The starting design is a nanobody that sits against a bacterial nuclear transport factor 2 family protein, with its CDR3 loop reaching across the target's strands and a neighboring helix. All structures and binding changes described here are computed, and none has been checked by experiment.

Target sequence: MSEAIVQKQVEAYNSRDVNQFLSYYSQTITIYQHPDELLVSGLAQMKQRYGRFFEQNPELHCEIVNRIVFGPYVIDFEKVTGTTEKCVLEAVAIYRVEAGLIQQVYFL

Starting nanobody: QLQLVESGGGLVQAGGSMRLSCAASGTISNLVMGWHRQAPGKQRELVAKIYSSWTVYDDSVKGRFTISRDNTKNTVYLQMNSLKVEDTAVYYCAAYRWRNPPKQYWGQGTQVTVSS

A model of the two together, with the target as the first chain:
Amino acid sequence: MSEAIVQKQVEAYNSRDVNQFLSYYSQTITIYQHPDELLVSGLAQMKQRYGRFFEQNPELHCEIVNRIVFGPYVIDFEKVTGTTEKCVLEAVAIYRVEAGLIQQVYFL
Amino acid sequence: QLQLVESGGGLVQAGGSMRLSCAASGTISNLVMGWHRQAPGKQRELVAKIYSSWTVYDDSVKGRFTISRDNTKNTVYLQMNSLKVEDTAVYYCAAYRWRNPPKQYWGQGTQVTVSS
């Protein structure tokens, strides 16, 4: 269940469909940069930031290189291309899924 | 929150060299780091960016400027050689977080003045 929700939001990200993307997140979503920098709180902030980001980067693509699933947690090693940077950007994202929605994200 | 503080600016003669430093308050190893500059009456423009070993330079500075980083000190450098009067500007350090959410962090800038 947790993996399926996270995979669907990756697919929405890759189609740059902001409304579909947001539908996989709880209203009380929080996104942190580890260890303690709050980046996003709530769907309104997500829509503003991701909506603009998707519009500005029409070739945006996130590849999941490796995935760990552990209970409500999904951990993805991601490679992202298609930003204005020509390099391959790397990230590790930790998702917590409860009640069928992503409740928290931590970026390493 | 990530804070960036530039240093090393000042007055230098044309043809001279100067090194700018940017101290970050946290880990920069997974961020795109860069230098931008803003000359009087002009828009801020990219000078150089670095991510891992990948670098990009504006054409006006290629061969003269070198961006580098020391991840153990959370510091980014801009070595500026063969300086020209046209390089006079406020230089800003920037850090970019790309995936979620896109967020850019800026320093307050350091003045570089190149005299002829």
């Amino acid at each position: 269940m947790s993996e399926a929700i996270v995979q669907k939001q990756v697919e929405a990200y890759n189609s740059r469909d902001v409304n579909q993307f947001l539908s996989y997140y709880s209203q009380t979503i929080t996104i942190y940069q580890h260890p303690d920098e709050l980046l996003v709180s709530g769907l309104a902030q997500m829509k503003q930031r991701y909506g603009r980001f998707f519009e500005q980067n029409p070739e945006l693509h996130c590849e999941i290189v490796n995935r760990i699933v552990f209970g409500p947690y999904v951990i993805d090693f991601e490679k992202v291309t298609g930003t204005t940077e020509k390099c391959v950007l790397e990230a590790v994202a930790i998702y917590r899924v409860e009640a069928g929605l992503i409740q928290q994200v931590y970026f390493l | 929150q990530l804070q960036l503080v530039e240093s090393g600016g000042g007055l230098v003669q044309a043809g001279g060299s100067m090194r700018l430093s940017c101290a970050a308050s946290g880990t920069i190893s997974n961020l795109v780091m860069g230098w931008h500059r803003q000359a009087p009456g002009k828009q801020r423009e990219l000078v150089a960016k670095i991510y891992s070993s990948w670098t990009v330079y504006d054409d006006s500075v290629k061969g003269r400027f070198t961006i580098s980083r020391d991840n153990t000190k959370n510091t980014v450098y801009l070595q500026m050689n063969s300086l020209k009067v046209e390089d006079t500007a406020v230089y800003y350090c920037a850090a970019y977080r790309w995936r979620n959410p896109p967020k850019q962090y800026w320093g307050q800038g350091t003045q570089v003045t190149v005299s002829s």

Residues are numbered sequentially along each chain, without an antibody numbering scheme. In CDR3, the binder's W98 lies against target V80, L89, E90 and A91, while its R97 forms a salt bridge with target E37. CDR1 and CDR2 gather around the target stretch from E85 to E90.

Q: What does V32F/Y96R, spanning CDR1 and CDR3, do to the starting design?

A: The mutant outperforms it in silico. V32 touches only target E85, whereas the larger F32 also covers target C87 and L89. Y96 merely grazes target F53, while R96 forms a salt bridge with target E85. Either substitution could explain the gain, and both carry forward as the best design so far.

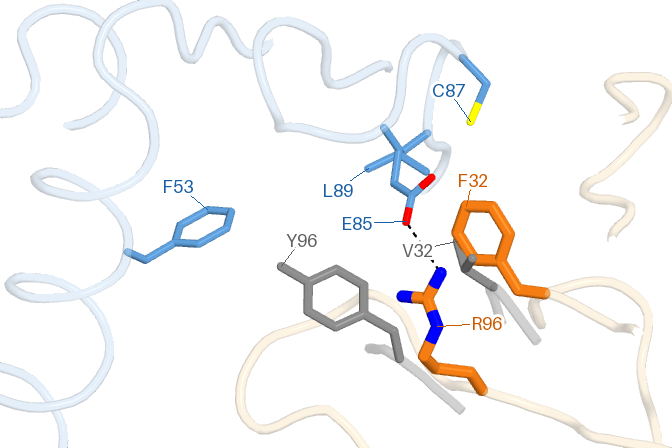
V32F/Y96R beside target F53, E85, C87 and L89, with old side chains gray, new ones orange and target residues blue. In every panel, a dashed line is a polar contact in that particular model; the text goes by what most predictions agree on, which may be fewer bonds.

Q: What happens with R99L in CDR3?

A: It is predicted to bind far worse. R99 hydrogen-bonds to target Q33 and rests against target F107. With leucine, the nanobody has no reliable modelled placement, which suggests that this spot needs a longer, polar side chain.

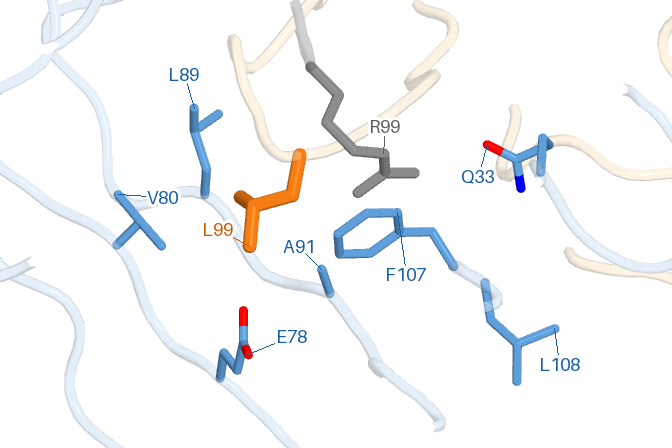
R99L among target residues including Q33, E78 and F107.

Q: How does Y51R/P101E, in CDR2 and CDR3, fare?

A: The calculation strongly disfavors it. Y51 lies against target C87 and L89 and hydrogen-bonds to the backbone of target E90, while P101 leans on target R49. Putting charges at both positions leaves no convincing complex, and the blame cannot be divided between them.

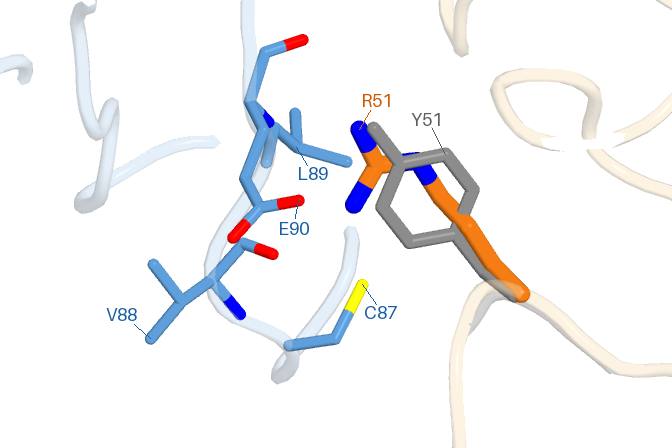
Y51R laid onto the earlier design's pose, near target C87, L89 and E90.

Q: What about another CDR2 and CDR3 pair, W54E/P101E?

A: This mutant underperforms the best design so far in silico. W54 packs against target C87 and P101 against target R49, but the glutamates hardly reach those partners. An acid near an arginine might seem a natural match, yet no salt bridge appears.

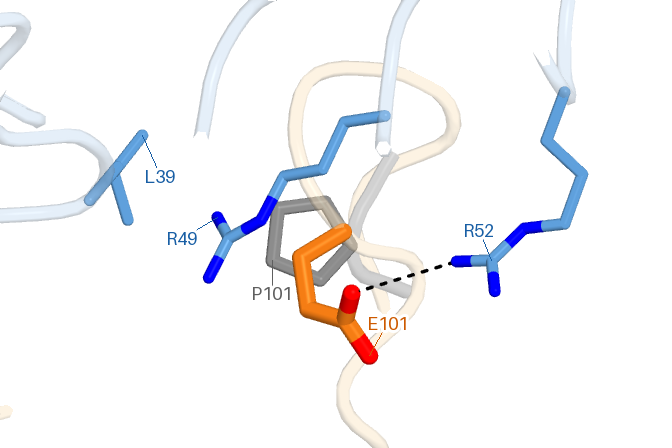
P101E near target L39, R49 and R52.

Q: How does P101R do on its own?

A: Predicted binding is much worse. Proline's contact with target R49 gives way to a complex that cannot be placed with confidence. Repulsion between the arginines may contribute, though the glutamate mutants also lose, so proline's compact, rigid shape may matter more.

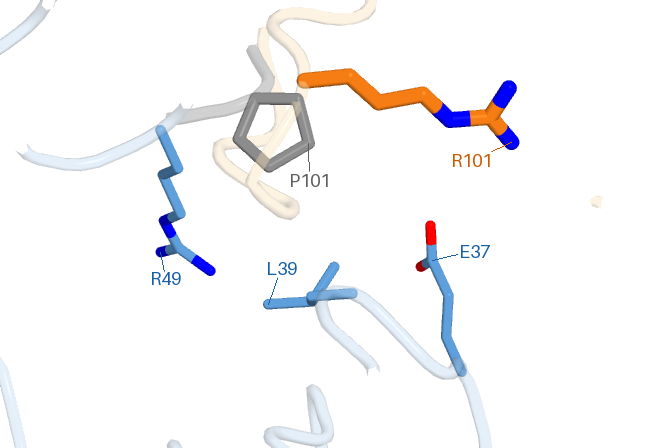
P101R overlaid on the earlier design's pose, with target E37, L39 and R49.

Q: What is the effect of W54N in CDR2?

A: It is disfavored by the calculation. Tryptophan rests against target C87, which the small, polar asparagine only brushes. The loss of a broad packing surface is the likely cost.

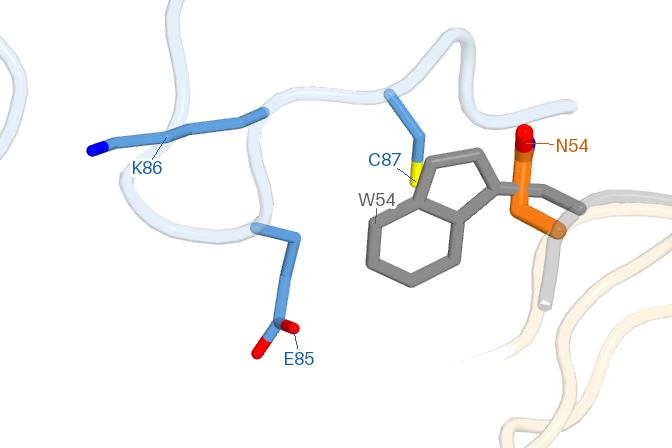
W54N next to target E85, K86 and C87.

Q: Where does S29F, in CDR1, land?

A: It is predicted to bind better. Neither serine nor phenylalanine makes a lasting contact with the target. Binder R97 gains packing against target Q33, but the contacts do not directly explain the improvement. S29F joins V32F/Y96R in the best design so far.

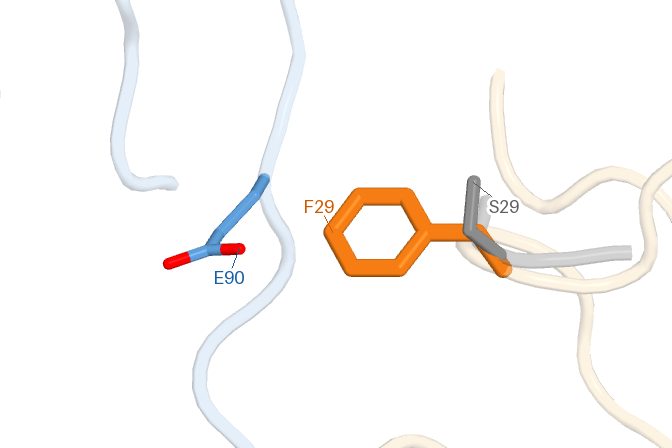
S29F shown with target E90.

Q: How does R99L behave with F29 in place?

A: It again underperforms badly in silico. Here R99 forms a salt bridge with target E78 and touches target F107. Leucine instead meets target V80 and L89, the nanobody shifts, and binder W98 loses its contact with target V80 and its hydrogen bond to target E90's backbone. The new hydrophobic contacts seem to come at a neighbor's expense.

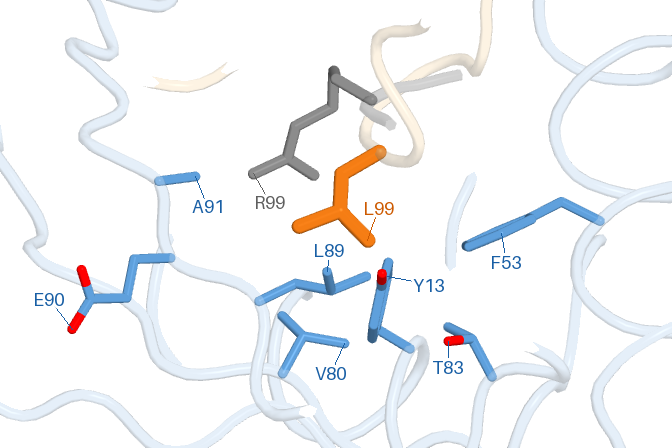
R99L among target residues including V80, L89 and E90.

Q: What does F32R do in CDR1?

A: The mutant is heavily disfavored by the calculation. Arginine gains a salt bridge to target E85 but gives up phenylalanine's packing against target C87 and L89. The pose moves, and binder R96 loses its own bridge to that glutamate. In effect, one ion pair replaces another while hydrophobic contact is lost.

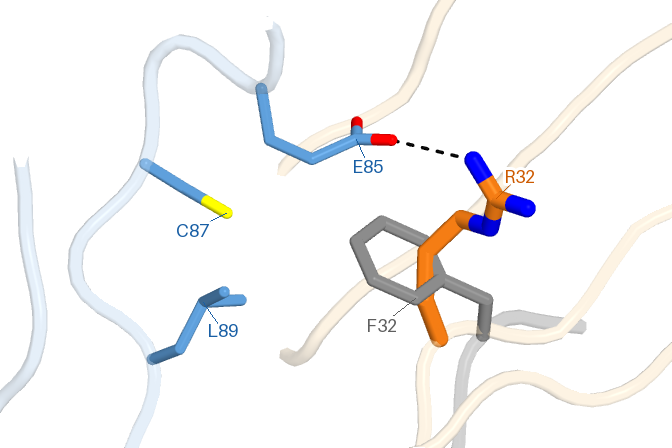
F32R beside target E85, C87 and L89.

Q: And Y51K in CDR2?

A: It is predicted to bind worse. Lysine keeps the contact with target L89 but loses tyrosine's hydrogen bond to the backbone of target E90. A flexible chain apparently does only part of the job of a ring tipped with a hydroxyl.

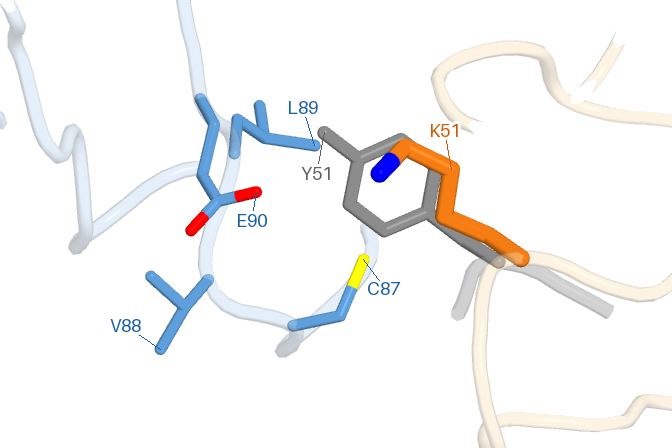
Y51K along target C87, V88, L89 and E90.

Q: What if R96Y restores the starting residue in CDR3?

A: The reversion underperforms by a wide margin in silico. Tyrosine cannot make R96's salt bridge to target E85, and no dependable pose emerges. This isolates half of the first mutant and indicates that R96 matters, at least alongside F29 and F32.

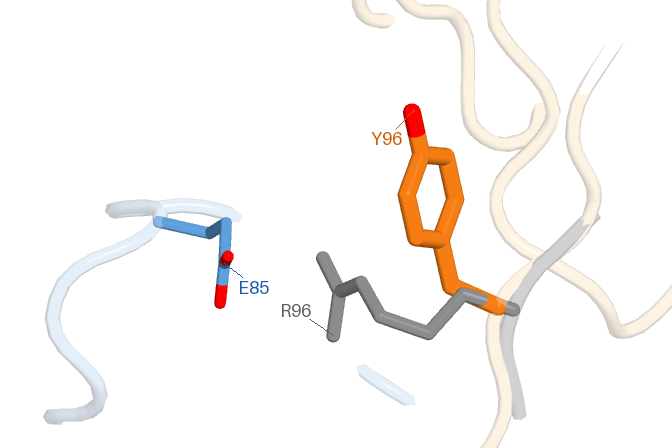
R96Y placed on the earlier design's pose, next to target E85.

Q: How does the CDR2 charge reversal K49D turn out?

A: Predicted binding falls sharply. Binder K49 also forms a salt bridge with target E85, and with aspartate the nanobody's placement becomes uncertain. The substitution probably turns attraction into repulsion.

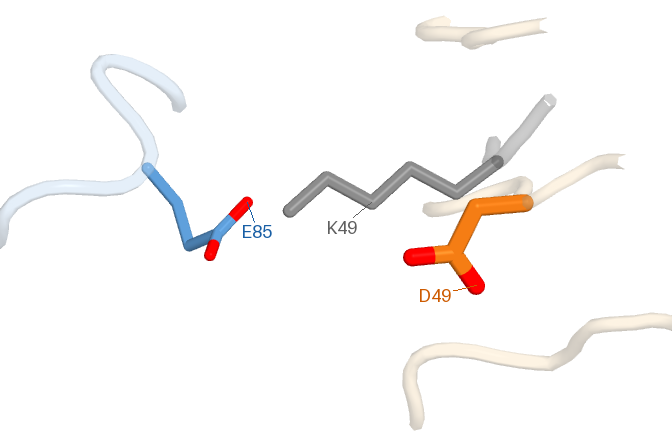
Binder K49D with target E85.

Q: What comes of R96K/R99F, both in CDR3?

A: The calculation disfavors the pair. K96 keeps the charge but loses the bridge to target E85, perhaps because lysine is shorter than arginine. F99 packs against target L89, A91 and F107 while giving up the bridge to target E78. Either loss could be responsible.

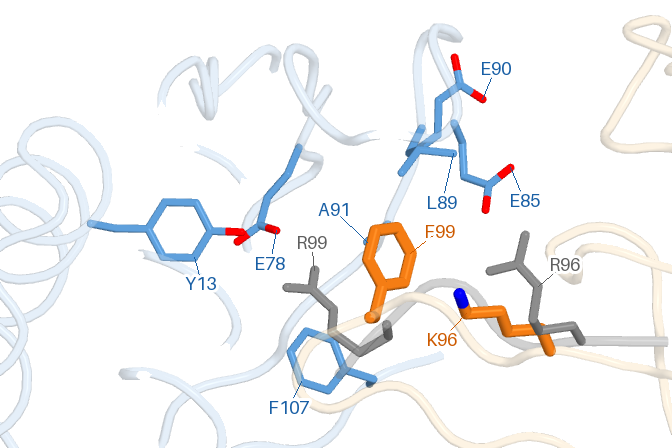
R96K/R99F among target residues including E78, E85, L89 and F107.

Q: How do the aromatic substitutions Y51F/R99W compare?

A: Together they fall far behind the best design so far in silico. F51 contacts target C87 and L89 but has no hydroxyl to offer target E90's backbone. W99 still touches target F107 but cannot pair with target E78. Packing survives, so the lost polar interactions are plausible causes.

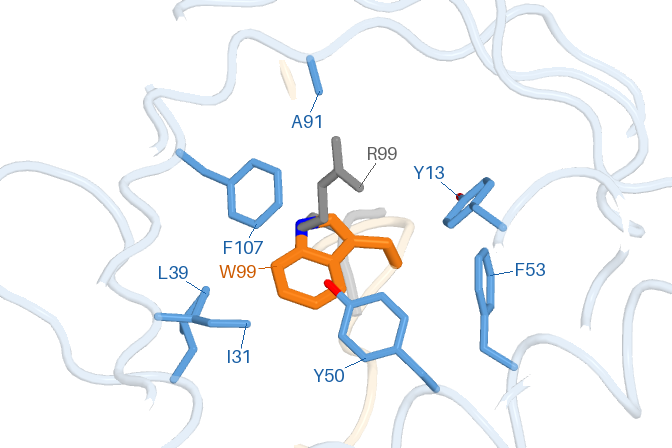
R99W surrounded by target residues including Y13, Y50, F53 and F107.

Q: What does P101D do in CDR3?

A: It is predicted to bind much worse. Proline sits against target L39 and R49, and aspartate yields no trustworthy pose. Both charges have now failed here as single substitutions, which points to a need for proline's packing or backbone constraint.

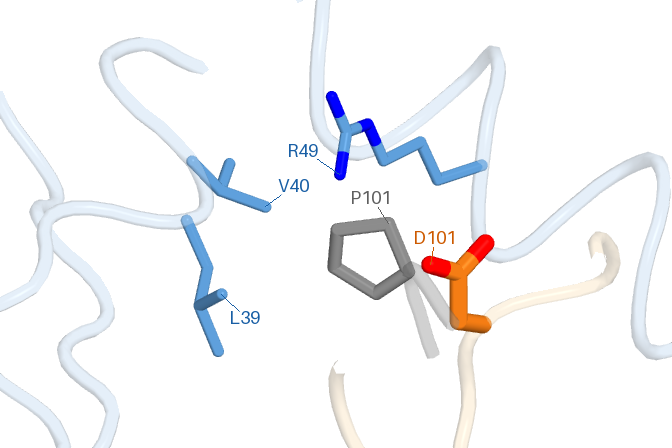
P101D near target L39, V40 and R49.

Q: What is the result of W54I/K103N, in CDR2 and CDR3?

A: It is strongly disfavored by the calculation. W54 covers target E85 and C87, while isoleucine scarcely reaches the cysteine. K103 has a salt bridge to target E37, while asparagine only skims target L39 and R49. Both losses may contribute.

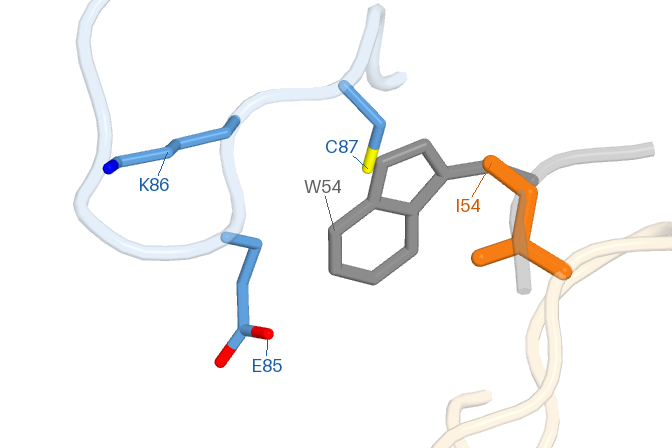
W54I beside target E85, K86 and C87.

Q: How does R99K fare in CDR3?

A: The calculation favors it over the best design so far, and it carries forward. Lysine keeps the contact with target F107 but drops the salt bridge to target E78, so the contacts do not explain the gain. Given the hydrophobic replacements tried here, a flexible, positive side chain may matter more than that particular bridge.

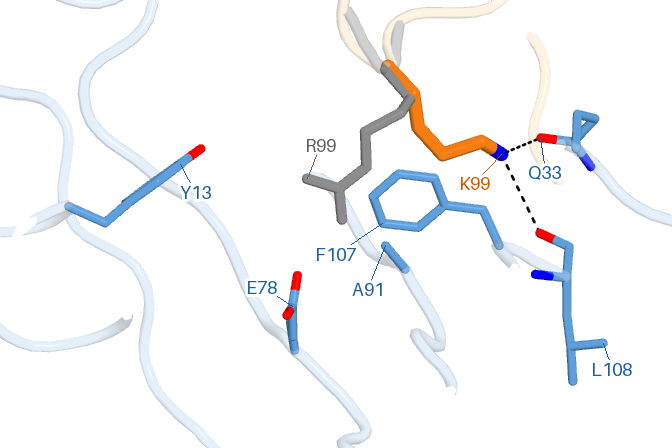
R99K among target residues including Q33, E78 and F107.

Q: What about N100I, next along the loop?

A: It is roughly tied in silico and is not kept. N100 hydrogen-bonds to target R49's backbone and packs against target R49 and F53. Isoleucine trades the hydrogen bond for added contact with target Y50, while binder K103 loses its bridge to target E37. These changes may cancel out.

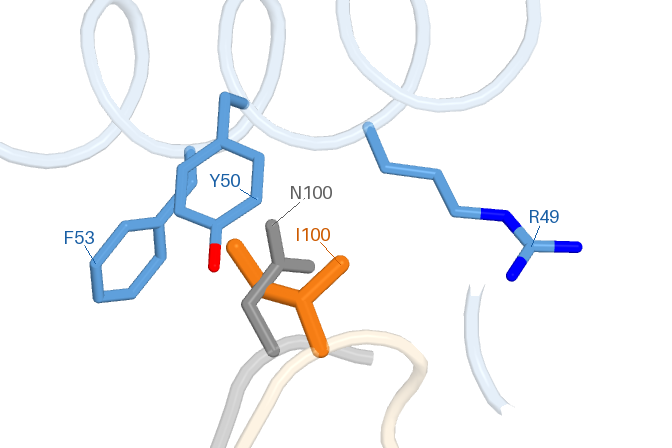
N100I against target R49, Y50 and F53.

Q: What does K103Y do in CDR3?

A: The mutant is predicted to bind worse. Tyrosine loses lysine's salt bridge to target E37 and finds no stable partner. Binder N100 also lets go of target R49, and binder W98 loses packing against target E90, suggesting that the effect spreads along the loop.

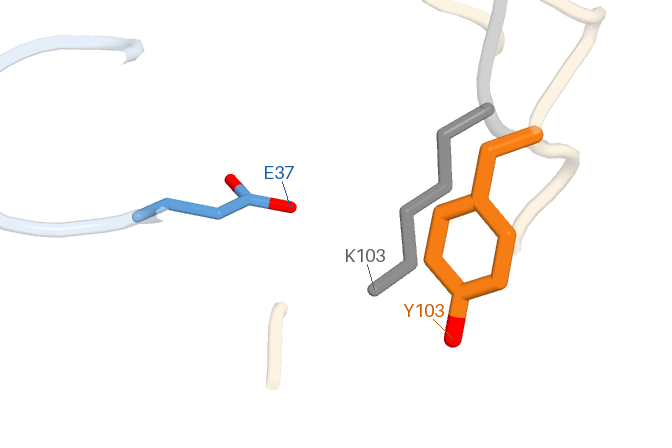
K103Y shown with target E37.

The best design overall is S29F/V32F/Y96R/R99K. It is predicted to bind far better than the start, with moderate confidence in its modelled interface.

Final sequence: QLQLVESGGGLVQAGGSMRLSCAASGTIFNLFMGWHRQAPGKQRELVAKIYSSWTVYDDSVKGRFTISRDNTKNTVYLQMNSLKVEDTAVYYCAARRWKNPPKQYWGQGTQVTVSS

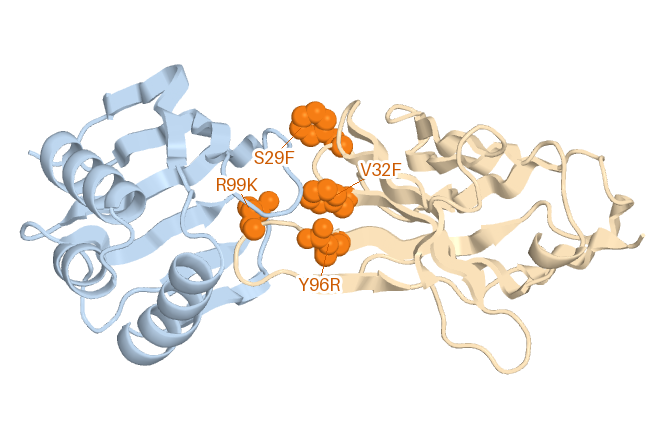
The final complex, with the target pale blue, the binder pale orange and the side chains of S29F/V32F/Y96R/R99K as orange spheres.

Against this target, the predictions favor aromatic packing flanked by well-placed positive charges. Binder F32, Y51, W54 and W98 cover the target surface around C87 and L89, with Y51 and W98 also hydrogen-bonding to target E90's backbone. Binder K49 and R96 pair with target E85, and binder R97 and K103 with target E37, although the roles of R97 and W98 rest on contacts alone.

Elsewhere on the binder, the calculations prefer lysine at 99, proline at 101 and, for unclear reasons, phenylalanine at 29. Position 100 accepts asparagine or isoleucine. They argue against hydrophobic residues at 99, either charge at 101, smaller side chains at 54, removing the partners of target E85 and E37, and trading the rings at 32 or 51 for extra positive charge.